Client: My target is a carrier domain-containing protein from Alphaproteobacteria, possibly just one domain of it. The site is a largely helical surface, and the binder is a nanobody.

The target sequence is MTDLTEWACTFVEQIDPSFSVLGKEARLGENLFTSGRLDSMALMNLLLEAEAQFGFTFTPEAFQDRRLQTIRGLAEVVENLKSVA

The starting nanobody is QVQLQESGGGLVQPGGSLRLSCAASGFTFSDHNMGWVRQAPGEGREWVSAINGDGSRTYYADSVKGRFTIARDNVKNTLYLLMDSLKSDDTAVYYCARFIRLRSGHTFVKPYWGQGTQVTVSS

Predicted starting complex, target first:
Amino acid sequence: MTDLTEWACTFVEQIDPSFSVLGKEARLGENLFTSGRLDSMALMNLLLEAEAQFGFTFTPEAFQDRRLQTIRGLAEVVENLKSVA
Amino acid sequence: QVQLQESGGGLVQPGGSLRLSCAASGFTFSDHNMGWVRQAPGEGREWVSAINGDGSRTYYADSVKGRFTIARDNVKNTLYLLMDSLKSDDTAVYYCARFIRLRSGHTFVKPYWGQGTQVTVSS
């Protein structure tokens, strides 16, 4: 689990402590929005705070990527941004 | 004590403009990501726009992109939403929001919301 994925899990657990009862793979793969874990505001908050914590910038295209709705997908998008930035 | 006070709402015609303001106090404003959310009658809250702590990054929902501009003044501790080309679909209560802050080695900071300001676009 990367630092980003561990941090994101902590972020979600602070909002919804029941997230911590999921196994590691389930936490990384859950669609945080459609499951009701995070609403659209909380998801936006997660993305913006990730930029601040890890010093990267979402492109407009990446920001609309549905992969950002899972922690695994978030990590994939961020890795792509670092490799082209 | 944390306070967020929105102002600048009102009644406008389609195609009109408004500038919303949010006066912030009780916390170090420049440390926090901020945003605007809105809620139309009978609907859930919808995010509108977001801005990072130093104002160097701005984000917009697709429904408002190109029409709305978010800005912050970290000297006056004020968040703004400049709304142009307003449509009836923009009718809602608009809330100023302080986003969650989670940094390594620091205490989790909860989100905070203002009381809201009504924007009504009559067709």

Consultant: Every structure and outcome here comes from prediction, and none is measured. Numbering runs sequentially along each chain, without an antibody scheme. Mutations are always in the nanobody, and each design is compared with the parent sequence, the best so far.

Client: What does F99V do, in CDR3?

Consultant: F99 rests against target M44, N45 and L48. With valine, predicted affinity decreases sharply, and no reliable binding pose emerges. A short, branched side chain probably cannot cover this mostly nonpolar stretch of helix as the ring does.

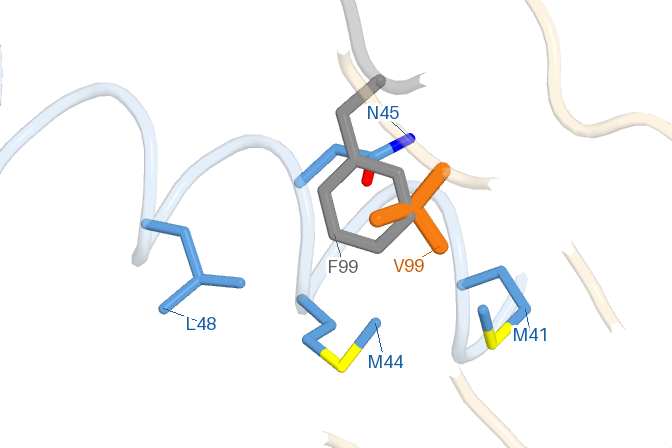
F99V beside target M41, M44, N45 and L48, with the old side chain gray, the new one orange and target residues blue. Here and below, any dashes link polar atoms that lie close in one sampled model; the description keeps to bonds found in a majority of the models.

Client: And F99H/F108I?

Consultant: This changes the same ring along with CDR3's F108, which touches target Q14. The modelled interface deteriorates badly, leaving the nanobody's placement uncertain. Histidine may be too polar for the patch, though the two effects cannot be separated.

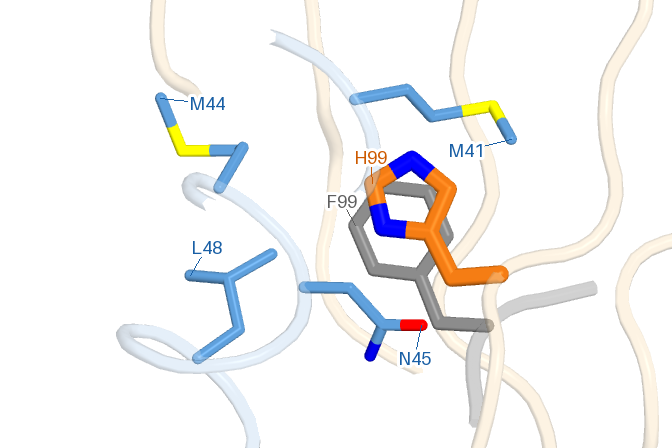
F99H with target M41, M44, N45 and L48.

Client: What about L102T/S104N, in the same loop?

Consultant: L102 lies against target W7, T10 and F11, and makes backbone hydrogen bonds to W7 and E49. S104 hydrogen-bonds to target Q53. Predicted affinity decreases, with no dependable pose. Threonine may offer the aromatic residues too little nonpolar surface, but S104N could contribute too.

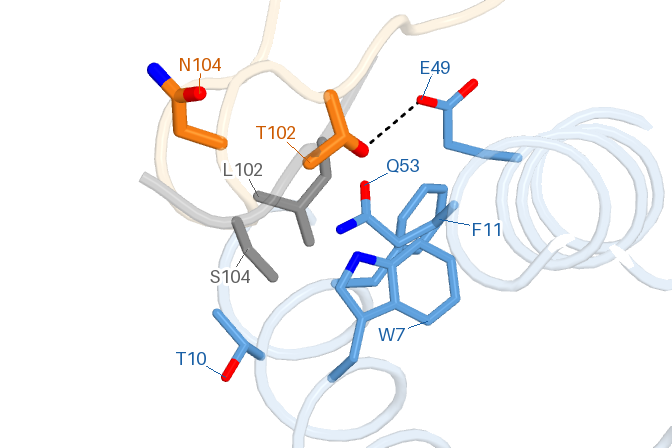
L102T/S104N with target W7, T10, F11, E49 and Q53.

Client: How does I100W fare?

Consultant: I100, in CDR3, contacts target F11, I15 and N45, with a backbone hydrogen bond to N45. Predicted affinity is essentially unchanged, so the parent sequence stays. Tryptophan keeps those contacts and reaches target M41 and A42, but binder R57 and R103 lose contacts, perhaps cancelling the gain.

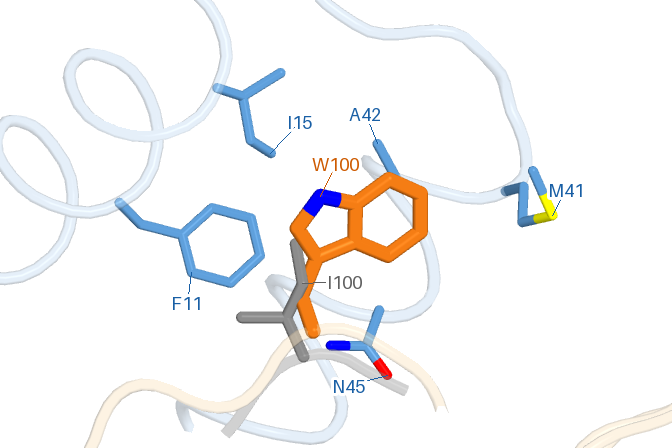
I100W with target F11, I15, M41, A42 and N45.

Client: What happens with F99N?

Consultant: Asparagine replaces the ring over target M44, N45 and L48, and the modelled interface deteriorates severely. No convincing complex forms, probably because a small polar amide is a poor partner for methionine and leucine.

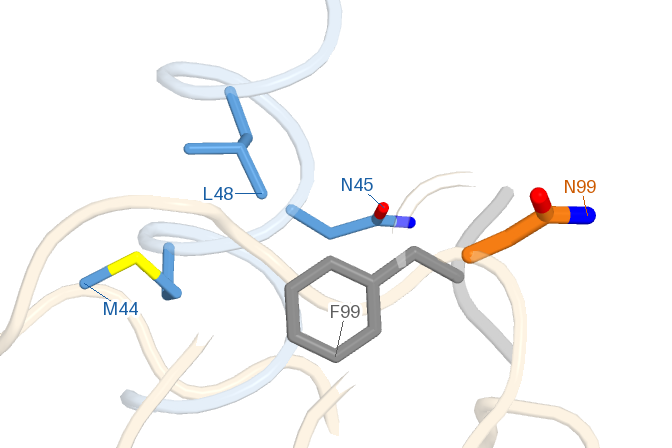
F99N, overlaid on the parent's pose, with target M44, N45 and L48.

Client: And R103M?

Consultant: CDR3's R103 forms a salt bridge with target E49 and touches A52 and Q53. Predicted affinity holds about level, and the mutation is not kept. Methionine only grazes Q53, while binder R101 now meets E49. The salt bridge appears dispensable.

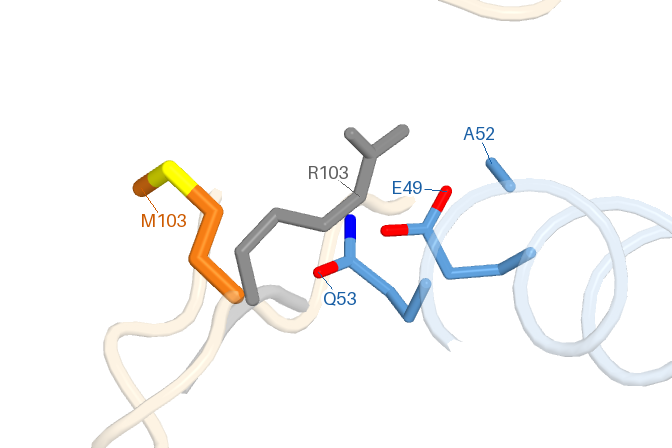
R103M with target E49, A52 and Q53.

Client: What of N52S/L102I?

Consultant: Binder N52, in CDR2, has no consistent target contact, whereas L102 sits on target W7, T10 and F11. Predicted affinity decreases steeply, and the pose is unresolved. Isoleucine's branch near the backbone may fit poorly, although N52S could also disturb its own loop.

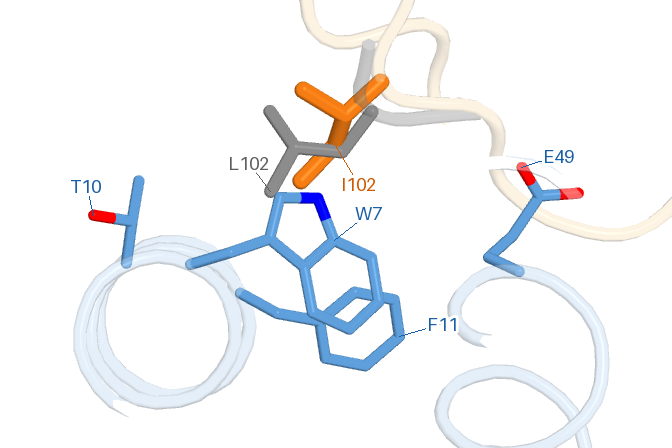
L102I with target W7, T10, F11 and E49.

Client: How about Y59E/I100A?

Consultant: Y59, in CDR2, touches target L48 and F63 and hydrogen-bonds to E51, while I100 meets target F11, I15 and N45. The modelled interface improves, and this becomes the parent sequence. E59 lies against target M44 and F63, and A100 retains F11 and the backbone bond to N45. Binder R57 trades target T57 for E51 and the F58 backbone. That rearrangement may help, but neither mutation can take the credit alone.

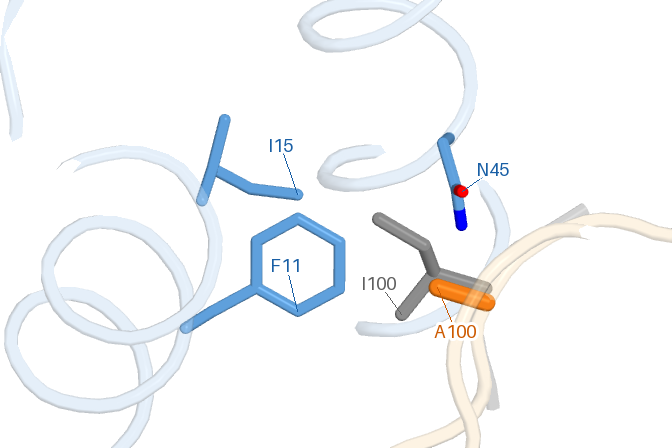
I100A with target F11, I15 and N45.

Client: What does S104P/F108M do?

Consultant: In this parent, S104 only brushes target W7 and Q53, and F108 contacts target F11 and Q14. Predicted affinity increases, so both mutations carry forward. P104 settles against W7 and Q53, and M108 adds target I15. Proline may steady the loop while flexible methionine follows the helix surface, though their shares are unknown.

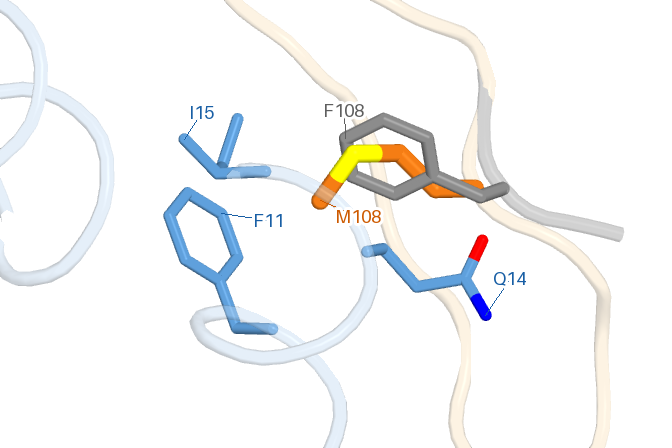
F108M with target F11, Q14 and I15.

Client: And F99A/L102I?

Consultant: F99 now covers target M41, M44, N45 and L48, with L102 still on target W7, T10 and F11. The modelled interface deteriorates greatly, and no pose is trustworthy. Removing the ring probably leaves a gap, which the reshaped side chain at 102 may compound.

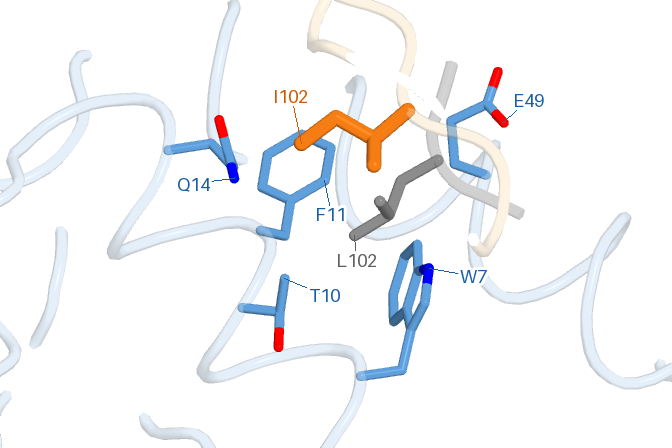
L102I with target W7, T10, F11, Q14 and E49.

Client: What about F99M/L102Y?

Consultant: These replace the same ring over target M41 through L48 and the leucine by W7 and F11. There is a large decrease in predicted affinity. Both new residues keep their predecessors' partners, so the contacts do not explain it.

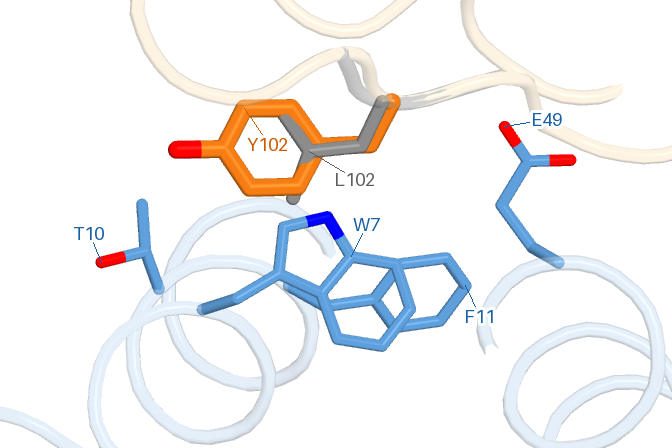
L102Y with target W7, T10, F11 and E49.

Client: How does E59V compare?

Consultant: E59 touches target M44 and F63. The modelled interface is about as good with valine, and the parent keeps glutamate. V59 meets target L48 and F63, while binder N33 and R57 lose L48. A negative charge here seems unnecessary.

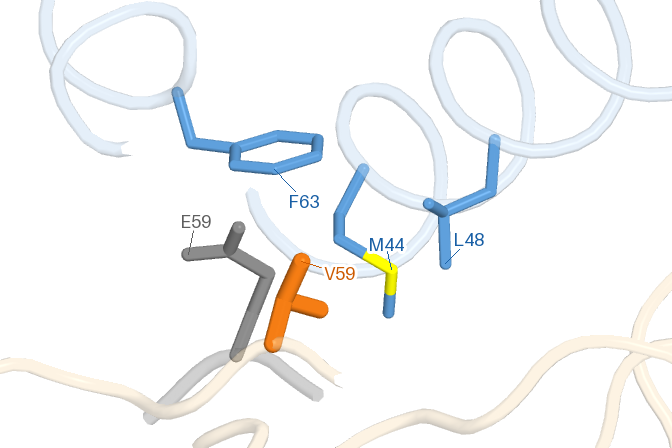
E59V with target M44, L48 and F63.

Client: And L102G/R103L?

Consultant: L102 covers target W7, T10 and F11, while R103 now only skims target Q53. Predicted affinity decreases markedly, without a settled pose. Glycine removes the side chain and loosens the backbone, a plausible cause, though R103L is not tested alone.

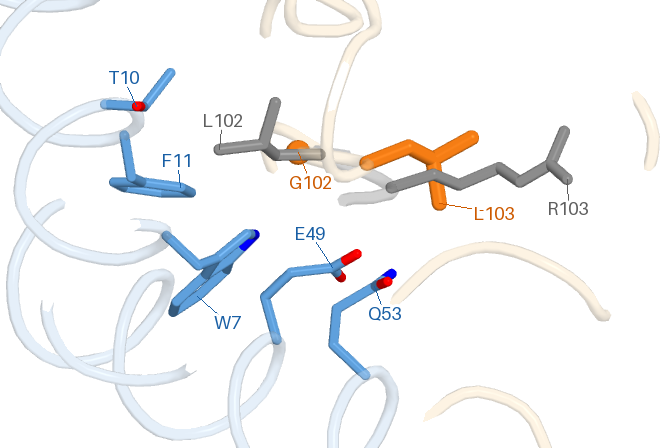
L102G/R103L with target W7, T10, F11, E49 and Q53.

Client: What happens with F99H/L102A?

Consultant: F99 faces the target patch around M44, and L102 the one around W7. The modelled interface deteriorates drastically, with no credible placement. Added polarity at one patch and lost bulk at the other probably weaken nonpolar packing.

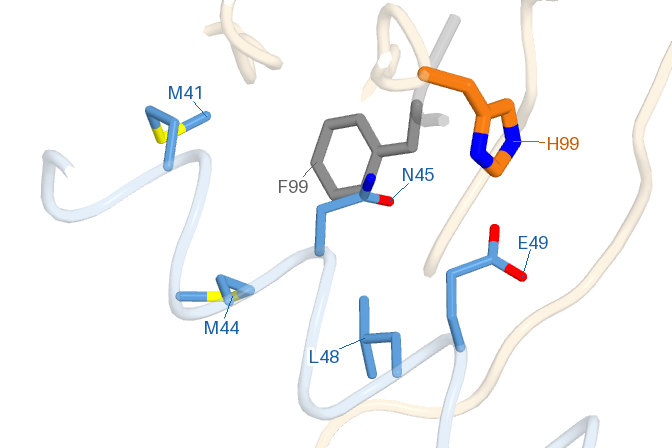
F99H with target M41, M44, N45, L48 and E49.

Client: What about N33L/M108Q?

Consultant: N33, in CDR1, touches target L48 and hydrogen-bonds to E49, and M108 spans target F11, Q14 and I15. Predicted affinity decreases substantially. L33 keeps only L48. Q108 hydrogen-bonds to Q14 but gives up F11 and I15, so the new bond may not repay the contacts lost at both positions.

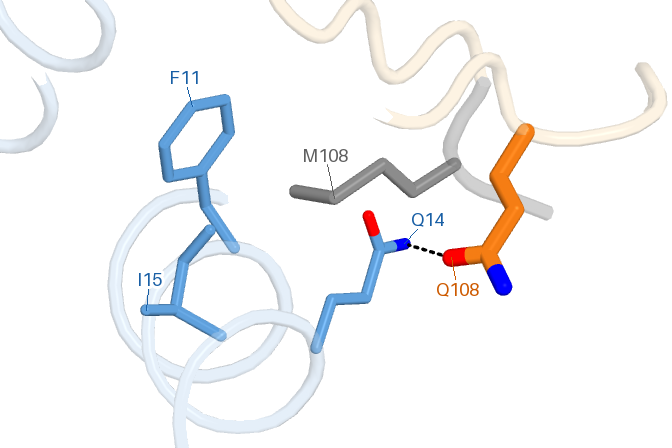
M108Q with target F11, Q14 and I15.

Client: And L102F/M108L?

Consultant: Both original residues touch target F11, with L102 also on W7 and T10, and M108 on Q14 and I15. The modelled interface deteriorates. F102 retains the same partners, but L108 misses I15. Leucine's shorter reach may matter, as may the ring's bulk at 102.

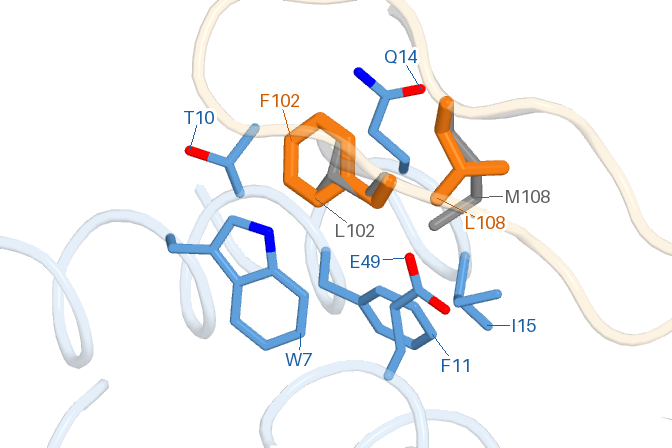
L102F/M108L with target W7, T10, F11, Q14, I15 and E49.

Client: How does L102H/P111M fare?

Consultant: L102 lies on target W7, T10 and F11, and CDR3's P111 has no lasting target contact. Predicted affinity decreases, although H102 keeps leucine's contacts and M111 gains target M41 and N45. Contacts alone give no explanation; histidine's polarity or the loss of proline's rigidity might.

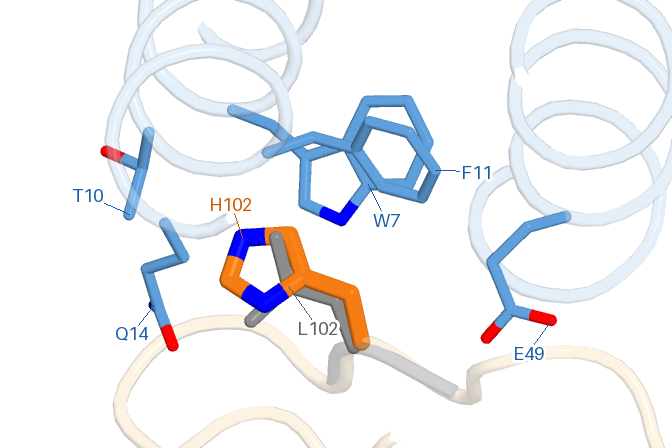
L102H with target W7, T10, F11, Q14 and E49.

Client: What of N33W/F99T?

Consultant: N33 meets target L48 and E49, next to F99 on target M41, M44, N45 and L48. The modelled interface deteriorates heavily, and no clear pose remains. Tryptophan may crowd the helix while threonine covers too little of it.

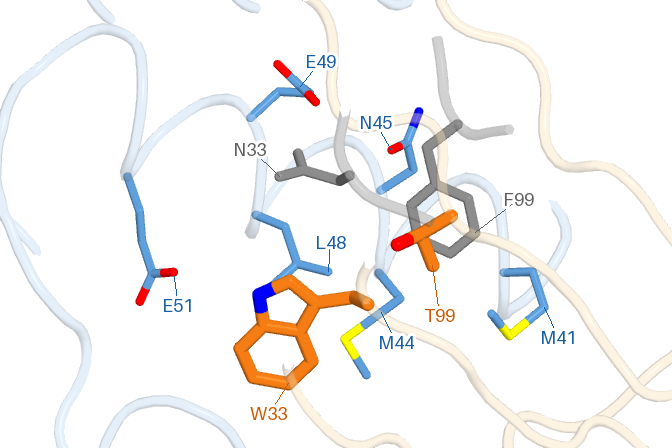
N33W/F99T with target M41, M44, N45, L48, E49 and E51.

Client: And N33I?

Consultant: This replaces the amide that touches target L48 and hydrogen-bonds to E49. Predicted affinity increases, and the mutation is kept. I33 packs against both residues without that bond, while binder F99 loses L48. Nonpolar packing here appears to be worth more than the hydrogen bond.

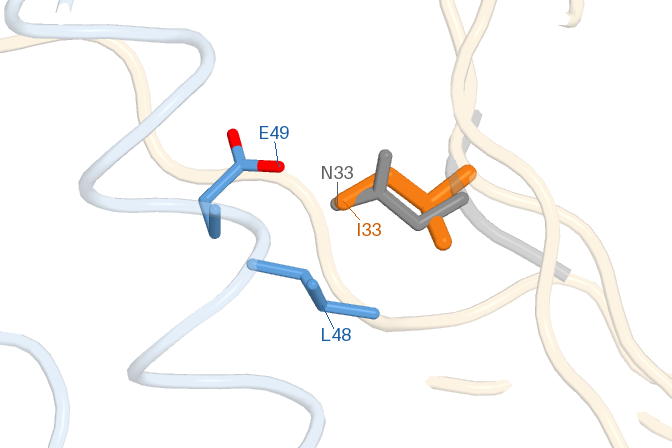
N33I with target L48 and E49.

Client: Which design ranks highest overall?

Consultant: The one carrying N33I/Y59E/I100A/S104P/F108M, whose modelled interface is far better than the starting one and is confidently predicted.

Its sequence is QVQLQESGGGLVQPGGSLRLSCAASGFTFSDHIMGWVRQAPGEGREWVSAINGDGSRTEYADSVKGRFTIARDNVKNTLYLLMDSLKSDDTAVYYCARFARLRPGHTMVKPYWGQGTQVTVSS

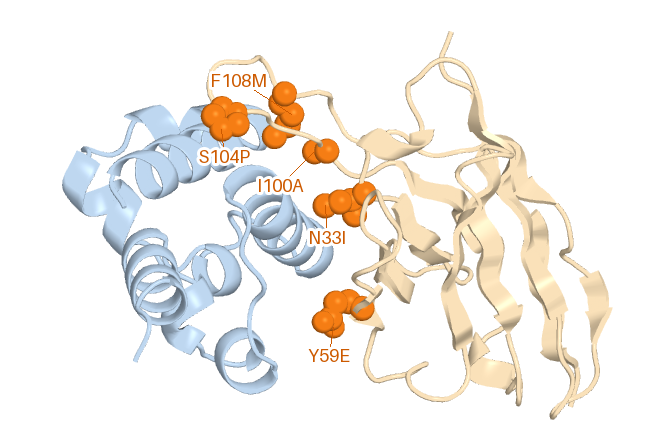
The whole final complex, with the target pale blue, the binder pale orange and side chains that differ from the start as orange spheres.

Client: So what does this target want from a binder?

Consultant: The predictions favor well-fitted nonpolar side chains on two helical patches. At target M41 through E49, they favor phenylalanine at binder position 99 and isoleucine at 33, with framework V37, W47 and W113 gathered around M41. At target W7, T10, F11, Q14 and I15, they favor leucine at 102, with its backbone bonds to W7 and E49, and the pairing of proline at 104 with methionine at 108.

Binder positions 59, 100 and 103 look more tolerant. The clearest thing to avoid is a small or polar residue at 99. Every design replacing L102 also ranks lower, though each carries a second mutation. Extra contacts or hydrogen bonds do not by themselves raise predicted affinity, and side-chain shape seems to count for more.